# Antibody edits against a DUF5659 domain-containing protein from Chlamydiia

The site on this DUF5659 domain-containing protein from Chlamydiia posed a mixed chemical problem: aliphatic and aromatic side chains lay among numerous acidic ones, across both strands and loops. An antibody Fv had to cover nonpolar surface while accommodating charged groups that are costly to remove from water.

Target sequence: MKNDFKIIISSDLDYEDLCAEIYFDNQFVAILTQEKGFENLLIEIYPPENKKSWLFKFSEFENILKKAKEKLWEMQKK

Starting Fv: VH: EVQLVESGGGLVQPGGSLRLSCAASGFTILDSPMHWVRQSPGKGLEWVARIRLDGSIIRYADSVKGRFTISADTSKNTAYLQMNSLRAEDTAIYYCSREYPYPPNVIDYWGQGTLVTVSS VL: DIQMTQSPILLSASVGDRVTITCRASQDISISVAWYQQRTNGSPRLLIYSEIILFSGVPSRFSGSRSGTDFTLTISSLQPEDEADYYCQQTYKKPLTFGAGTKVEIK

This is the structural model for those sequences.
Amino acid sequence: MKNDFKIIISSDLDYEDLCAEIYFDNQFVAILTQEKGFENLLIEIYPPENKKSWLFKFSEFENILKKAKEKLWEMQKK
Amino acid sequence: EVQLVESGGGLVQPGGSLRLSCAASGFTILDSPMHWVRQSPGKGLEWVARIRLDGSIIRYADSVKGRFTISADTSKNTAYLQMNSLRAEDTAIYYCSREYPYPPNVIDYWGQGTLVTVSS
Amino acid sequence: DIQMTQSPILLSASVGDRVTITCRASQDISISVAWYQQRTNGSPRLLIYSEIILFSGVPSRFSGSRSGTDFTLTISSLQPEDEADYYCQQTYKKPLTFGAGTKVEIK
């Protein structure tokens, strides 16, 4: 167990614009979407496969959300 | 038990039309995006179309845009693929498939497939 | 479009062998890969998604790994029922694309 967040900037068939996907130990956690503009980001959060809920350190989760938003902005400028 | 049963395949001349059906059971198509994916000896597996009824989101592969229409009838729990202006390159087994809810773009169940042959 | 280049095209092995199949993406796609099994006269069946996550009901002898853009499906001890075609798929971006497949035969 690595306790490792990953951010993937990708496209989803539901959306025209790039999305930011958040994974924890390769399990999908959430997707940030910008269909209503980057200033109005939406986040959809999903449950873990074999648990009732996610358990994250507050500061780590806060930081990964911030990093995901920053990375999404950086990638869409290219 | 999730089941997807395709029907409506057959032999058709170039320029002709066919309508494929995909009867779903064990889940409601309101809850899961549905795909059509085709398989041919020349091109292997090729994604064709996707529909998400929640939000009315529809997407097509470039090779079929303007010719194919994906739709669904929730009262029959059935998805459809209307194929117009068929070409020889459309010859394939057409699978109806269900999208896994997360992560995006993963397919968890496939039907048995229905053969479409486009030949002069 | 992202190309998924699969190798080998054909693999012949004995029951009990460790089998590996490789799929190379034409660009960085991080962990965004799924693997499917298709037995003769059957339809594809999901094995693995997100590089390493085993789909429900899939035997634990199946596993996935990645080195950069090279993705590997491993069968730790080949069983007779594993004779099939295997496909990778990138789940990273539109359009969804698949590898050309690997046929696994039992000697």

Residues were numbered sequentially along each chain, not by an antibody convention. All structures and outcomes were model predictions, and experiments might show different effects on binding. Each design was built on the current lead and compared with it.

## Heavy-chain G55K

Heavy-chain G55K, in CDR-H2, was predicted to stabilize the complex and became the current lead. The glycine had made no steady contact, whereas the lysine packed against target Y15 and formed a salt bridge with E35. A long cationic side chain apparently reached surface that had been unused.

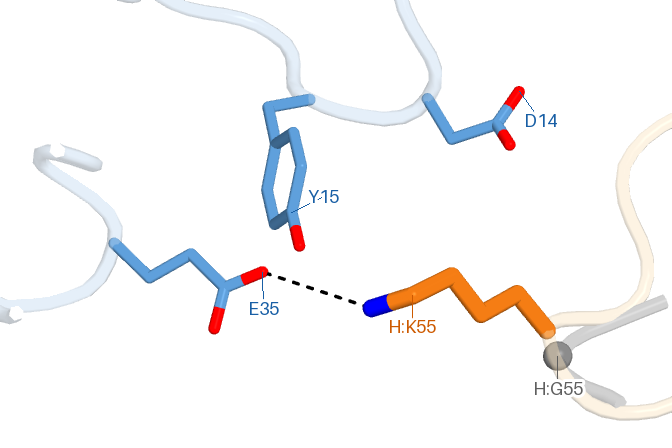
Heavy-chain G55K near target D14, Y15 and E35, with the old binder laid onto the new pose (old side chain gray, new orange, target residues blue). Dashes in these pictures mark polar contacts in a single prediction; the text counts only contacts that most of the models share.

## Light-chain K94Q

In CDR-L3, light-chain K94Q gave a predicted loss and was dropped. The lysine's backbone had hydrogen-bonded to target D12, which the glutamine only grazed. Removing a positive charge beside an acidic loop may have weakened the fit.

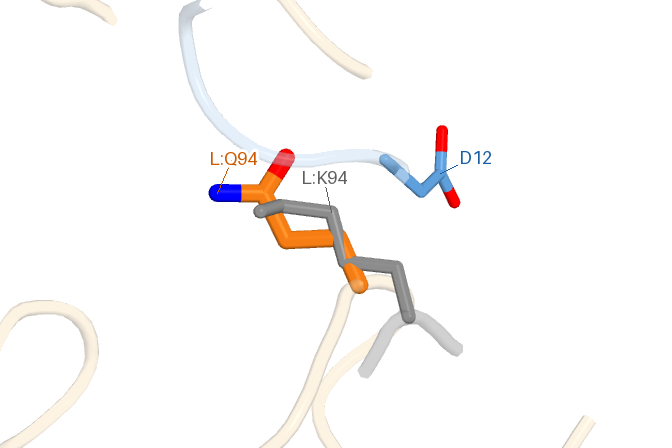
Light-chain K94Q beside target D12.

## Heavy-chain R52G, R59Y and P104A with light-chain S32Y

Together, heavy-chain R52G, R59Y and P104A and light-chain S32Y produced a large predicted loss, leaving the current lead in place. Heavy-chain R52 and R59 had formed salt bridges with target D14 and D12, respectively, and P104 had packed against L13. Light-chain S32 had only brushed target I8. The new complex could not be modelled with confidence, and no edit could be singled out.

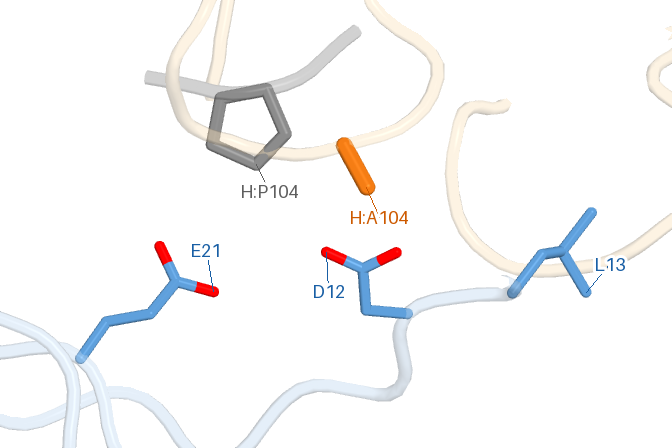
Heavy-chain P104A with target D12, L13 and E21.

## Heavy-chain P103K

A predicted gain followed heavy-chain P103K in CDR-H3, and the edit was kept. Like the proline, the lysine lay against target Y23 and F28, plausibly through its methylene groups. Heavy-chain W47 and R50 gained packing on target L13, and R52 a salt bridge with E44, while heavy-chain Y102 and P104 lost some packing. The benefit may have come from this wider rearrangement.

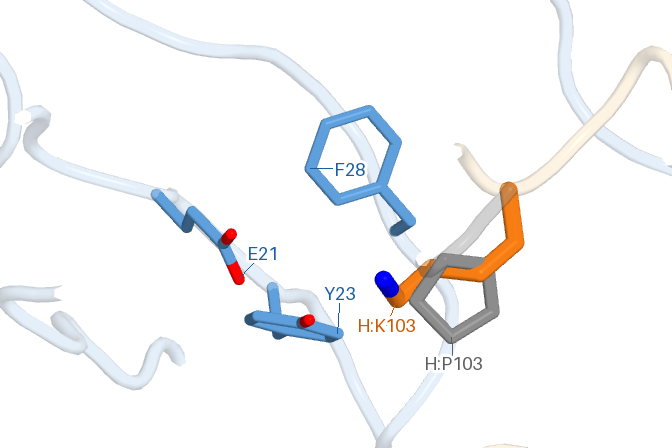
Heavy-chain P103K with target E21, Y23 and F28.

## Light-chain S30N

Light-chain S30N, in CDR-L1, left predicted stability essentially unchanged and was not adopted. Both residues packed against target I8, so the amide seemed to add little. Light-chain R66 also came close to the like-charged target K6.

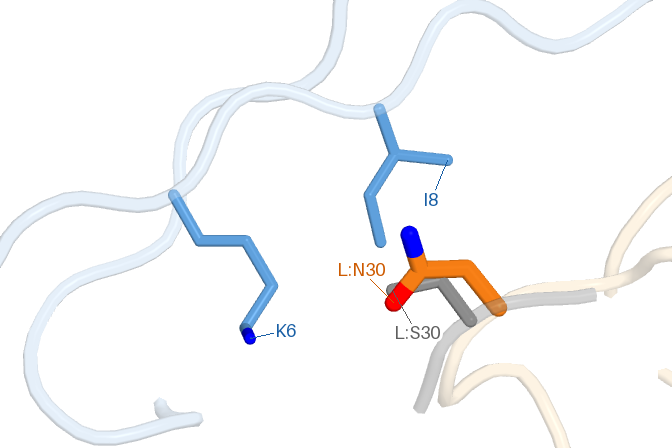
Light-chain S30N beside target K6 and I8.

## Light-chain Y92K

The CDR-L3 edit light-chain Y92K was predicted to stabilize the complex and was carried forward. The lysine preserved packing on target I8 and S10 and the backbone-to-backbone hydrogen bond with S11, but lost the tyrosine's packing and hydrogen bond at I9. The contacts did not explain the gain, although added positive charge may have suited the acidic target.

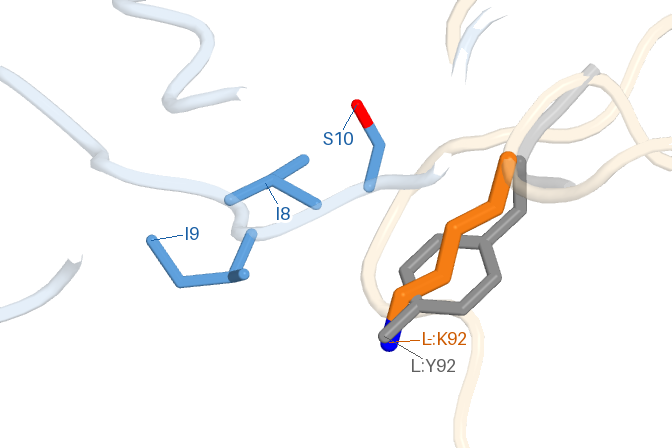
Light-chain Y92K against target I8, I9 and S10.

## Light-chain K93N

At the adjacent position, light-chain K93N brought a predicted gain and joined the current lead. The lysine had scarcely reached target S11; the asparagine packed against it and hydrogen-bonded to its backbone. Light-chain K92 also gained a hydrogen bond to the target I9 backbone, and light-chain S50 packed on target N26. A short amide appeared well matched to this strand.

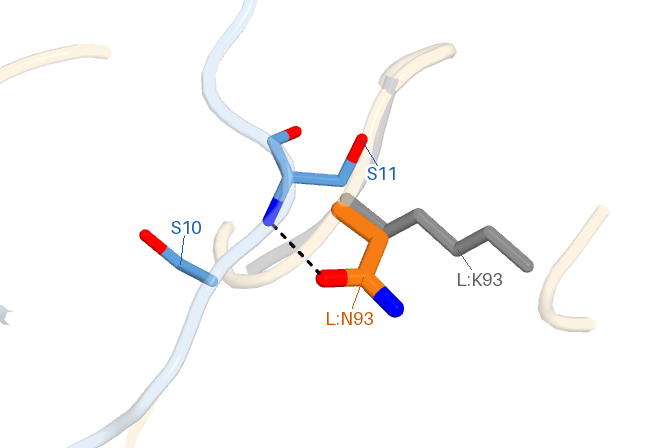
Light-chain K93N beside target S10 and S11.

## Light-chain S30D

Light-chain S30D was predicted to be roughly neutral, so the serine stayed. The aspartate retained packing on target I8 and added packing and a salt bridge with K6. The cost of desolvating that pair, or the renewed approach of light-chain R66 to target K6, may have cancelled any benefit.

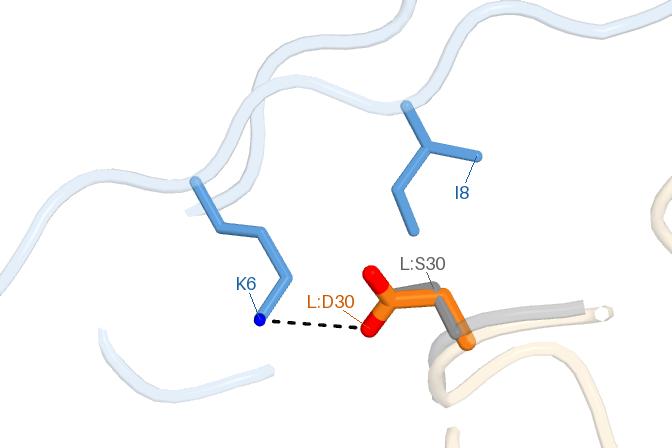
Light-chain S30D with target K6 and I8.

## Heavy-chain P104F

Heavy-chain P104F, in CDR-H3, was predicted to destabilize the complex strongly and was discarded. The proline had rested on target F28 and Y46. The phenylalanine kept F28 but exchanged Y46 for target D12, E21 and I31, and light-chain K92 lost its backbone pairing with target S11. A bulky ring beside carboxylates, together with the loss of proline's rigidity, probably disturbed the fit.

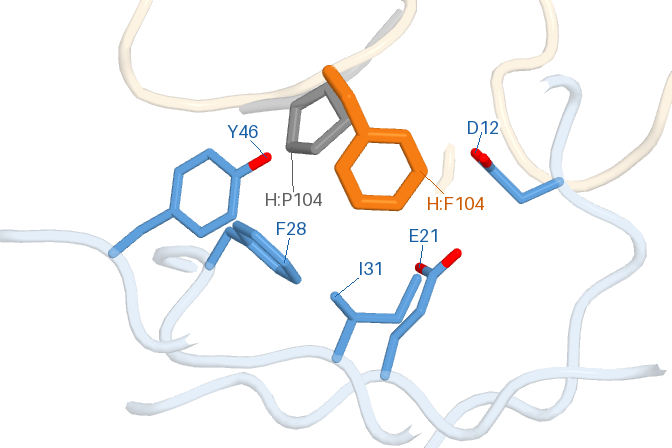
Heavy-chain P104F among target D12, E21, F28, I31 and Y46.

## Heavy-chain R50N

With heavy-chain R50N in CDR-H2, the result was a predicted loss, and the arginine was retained. It had both packed on target L13 and formed a salt bridge with D14, whereas the short, neutral asparagine made only marginal contact with D14. Heavy-chain W47 lost its L13 packing and R52 its D14 salt bridge. A new bridge from light-chain K94 to target D14 evidently did not compensate.

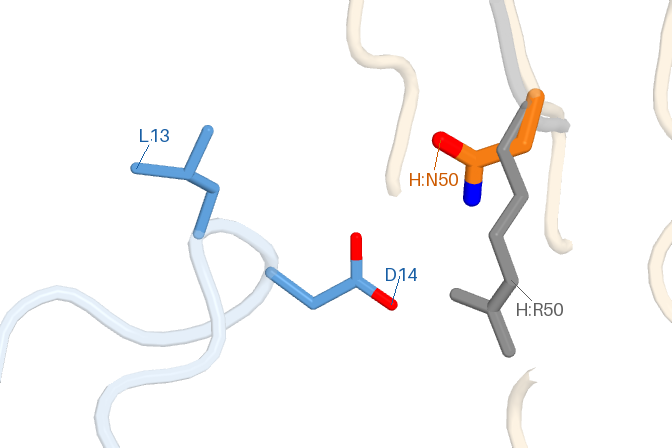
Heavy-chain R50N near target L13 and D14.

## Heavy-chain R59N and Y100R with light-chain N93I and K94W

Combining heavy-chain R59N and Y100R with light-chain N93I and K94W led to a large predicted loss, and none was kept. Heavy-chain R100 replaced a hydrogen bond to target E49 with a salt bridge. However, the other three positions lost their hydrogen bonds to the target backbone at S11, L13, D14 and Y15. Dismantling this network was a likely cause, though the individual effects were unresolved.

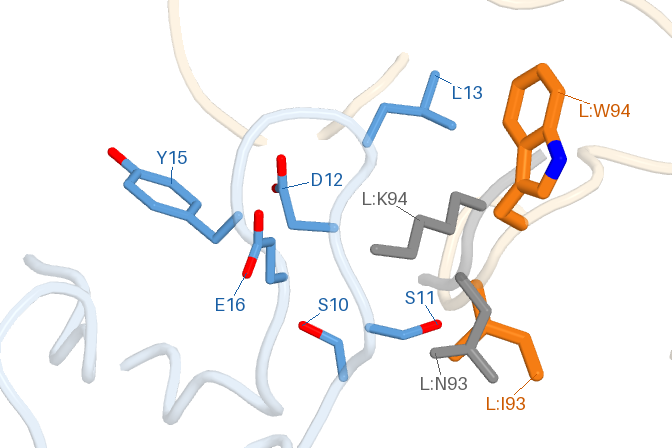
Light-chain K94W and N93I along target S10 through L13, Y15 and E16.

## Light-chain N93R

Light-chain N93R was predicted to destabilize the complex and was set aside. The arginine still packed on target S11 but lacked the hydrogen bond to its backbone, and light-chain K94 lost its S11 packing. As with the original lysine, a long cation seemed less suitable here than a short amide.

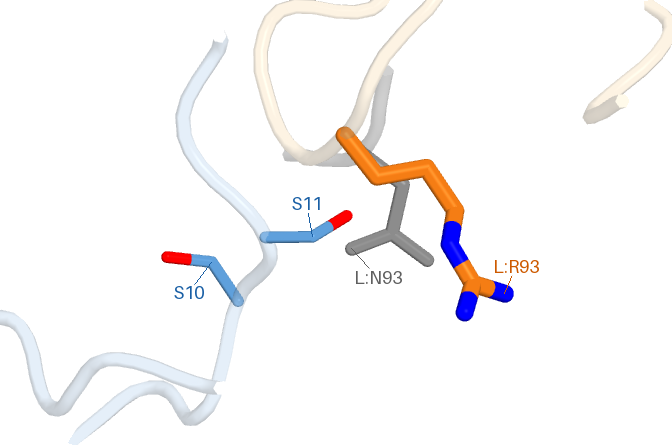
Light-chain N93R beside target S10 and S11.

## Light-chain L96P

Little predicted change accompanied light-chain L96P in CDR-L3, and the current lead stood. Proline packed against target L13 as leucine had, suggesting that either nonpolar residue could serve. Light-chain K94 gained packing on target D12, while heavy-chain N105 lost its hydrogen bond to that residue.

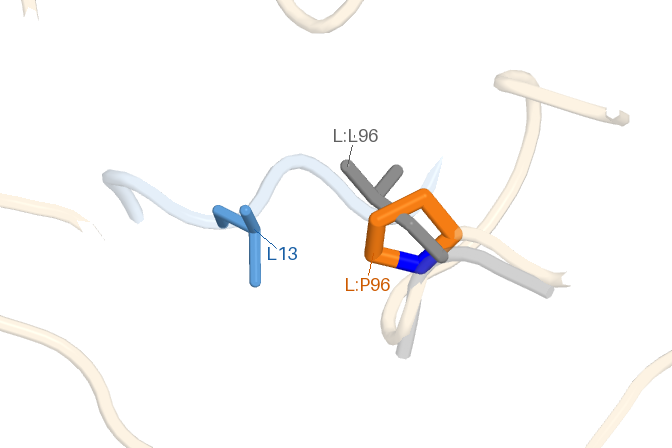
Light-chain L96P against target L13.

## Light-chain I31S

Light-chain I31S, in CDR-L1, gave a predicted loss and was not carried forward. The isoleucine had packed against target K6, I8, Y23 and N26; the serine offered only a hydrogen bond to K6. Nonpolar bulk appeared more valuable here than that polar contact.

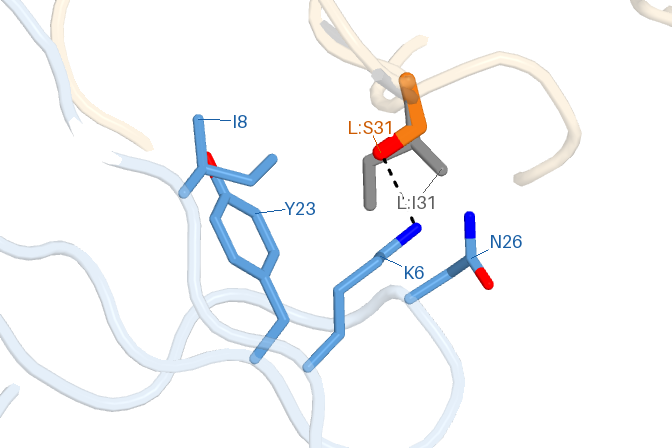
Light-chain I31S with target K6, I8, Y23 and N26.

## Light-chain K94V

The light-chain K94V edit was predicted to destabilize the complex, so the lysine remained. Valine preserved packing on target L13 but lost the backbone hydrogen bonds involving S11 and Y15. Heavy-chain W47 and R59 also lost their packing on target L13. Taken with the glutamine result, this suggested a need for both length and positive charge.

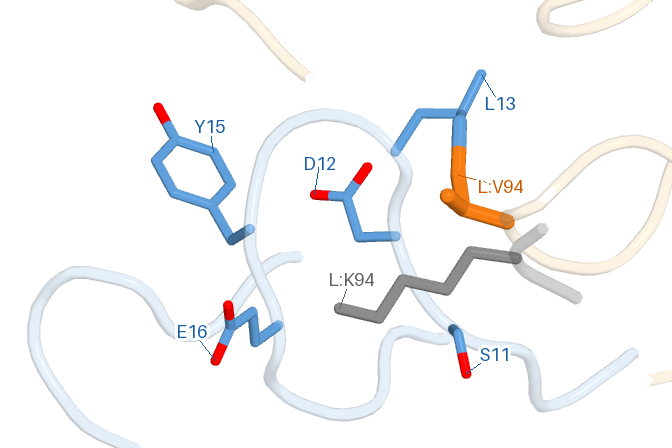
Light-chain K94V near target S11, D12, L13, Y15 and E16.

## Heavy-chain L30R, R52N and I57V with light-chain I53L

Heavy-chain L30R, R52N and I57V, together with light-chain I53L, yielded a predicted gain and became the current lead. Heavy-chain position 30 made no steady contact before or after. Heavy-chain V57 kept the packing on target D14, and light-chain L53 kept that on target N26 and Q27. Heavy-chain N52 hydrogen-bonded to target D14 in place of the arginine's salt bridges with D14 and E44, which heavy-chain K55 took over as it left E35. This may have relieved crowding among positive charges, but no edit was isolated.

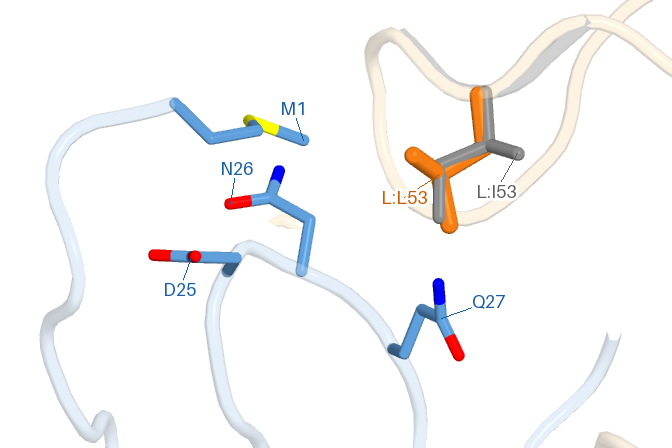
Light-chain I53L with target M1, D25, N26 and Q27.

## Final design and target preferences

That last design was the best overall, with a confidently modelled interface and a large predicted gain over the start. It carried heavy-chain L30R, R52N, G55K, I57V and P103K, and light-chain I53L, Y92K and K93N.

Final Fv: VH: EVQLVESGGGLVQPGGSLRLSCAASGFTIRDSPMHWVRQSPGKGLEWVARINLDKSVIRYADSVKGRFTISADTSKNTAYLQMNSLRAEDTAIYYCSREYPYKPNVIDYWGQGTLVTVSS VL: DIQMTQSPILLSASVGDRVTITCRASQDISISVAWYQQRTNGSPRLLIYSEILLFSGVPSRFSGSRSGTDFTLTISSLQPEDEADYYCQQTKNKPLTFGAGTKVEIK

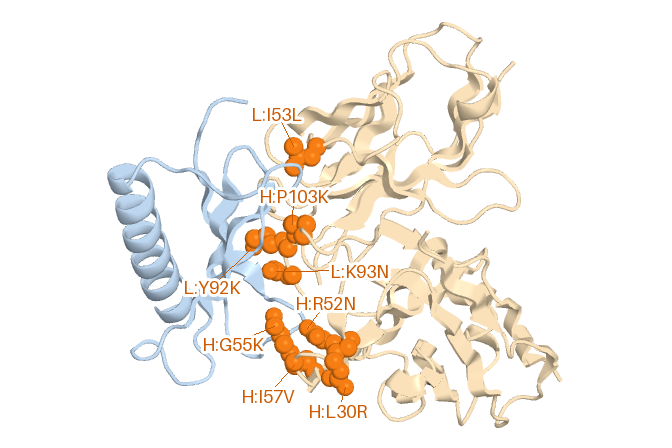
The final complex, with the target pale blue, the binder pale orange and side chains that differ from the start as orange spheres.

The predictions favored long, cationic side chains around the target's acidic loop from D12 to E16: arginine at heavy-chain 50, and lysine at heavy-chain 55 and light-chain 94. Target L13 was covered by heavy-chain W47, R50 and R59 and light-chain K94 and L96. Along the strand from target I8 to S11, the preference was for backbone hydrogen bonding, with lysine at light-chain 92 and asparagine at 93.

Near target Y23 and F28, the models favored nonpolar bulk at light-chain 31, lysine at heavy-chain 103 and compact proline at heavy-chain 104. They argued against a large aromatic at heavy-chain 104, a long cation at light-chain 93, a small polar residue at light-chain 31, and shorter, neutral replacements for heavy-chain R50 or light-chain K94.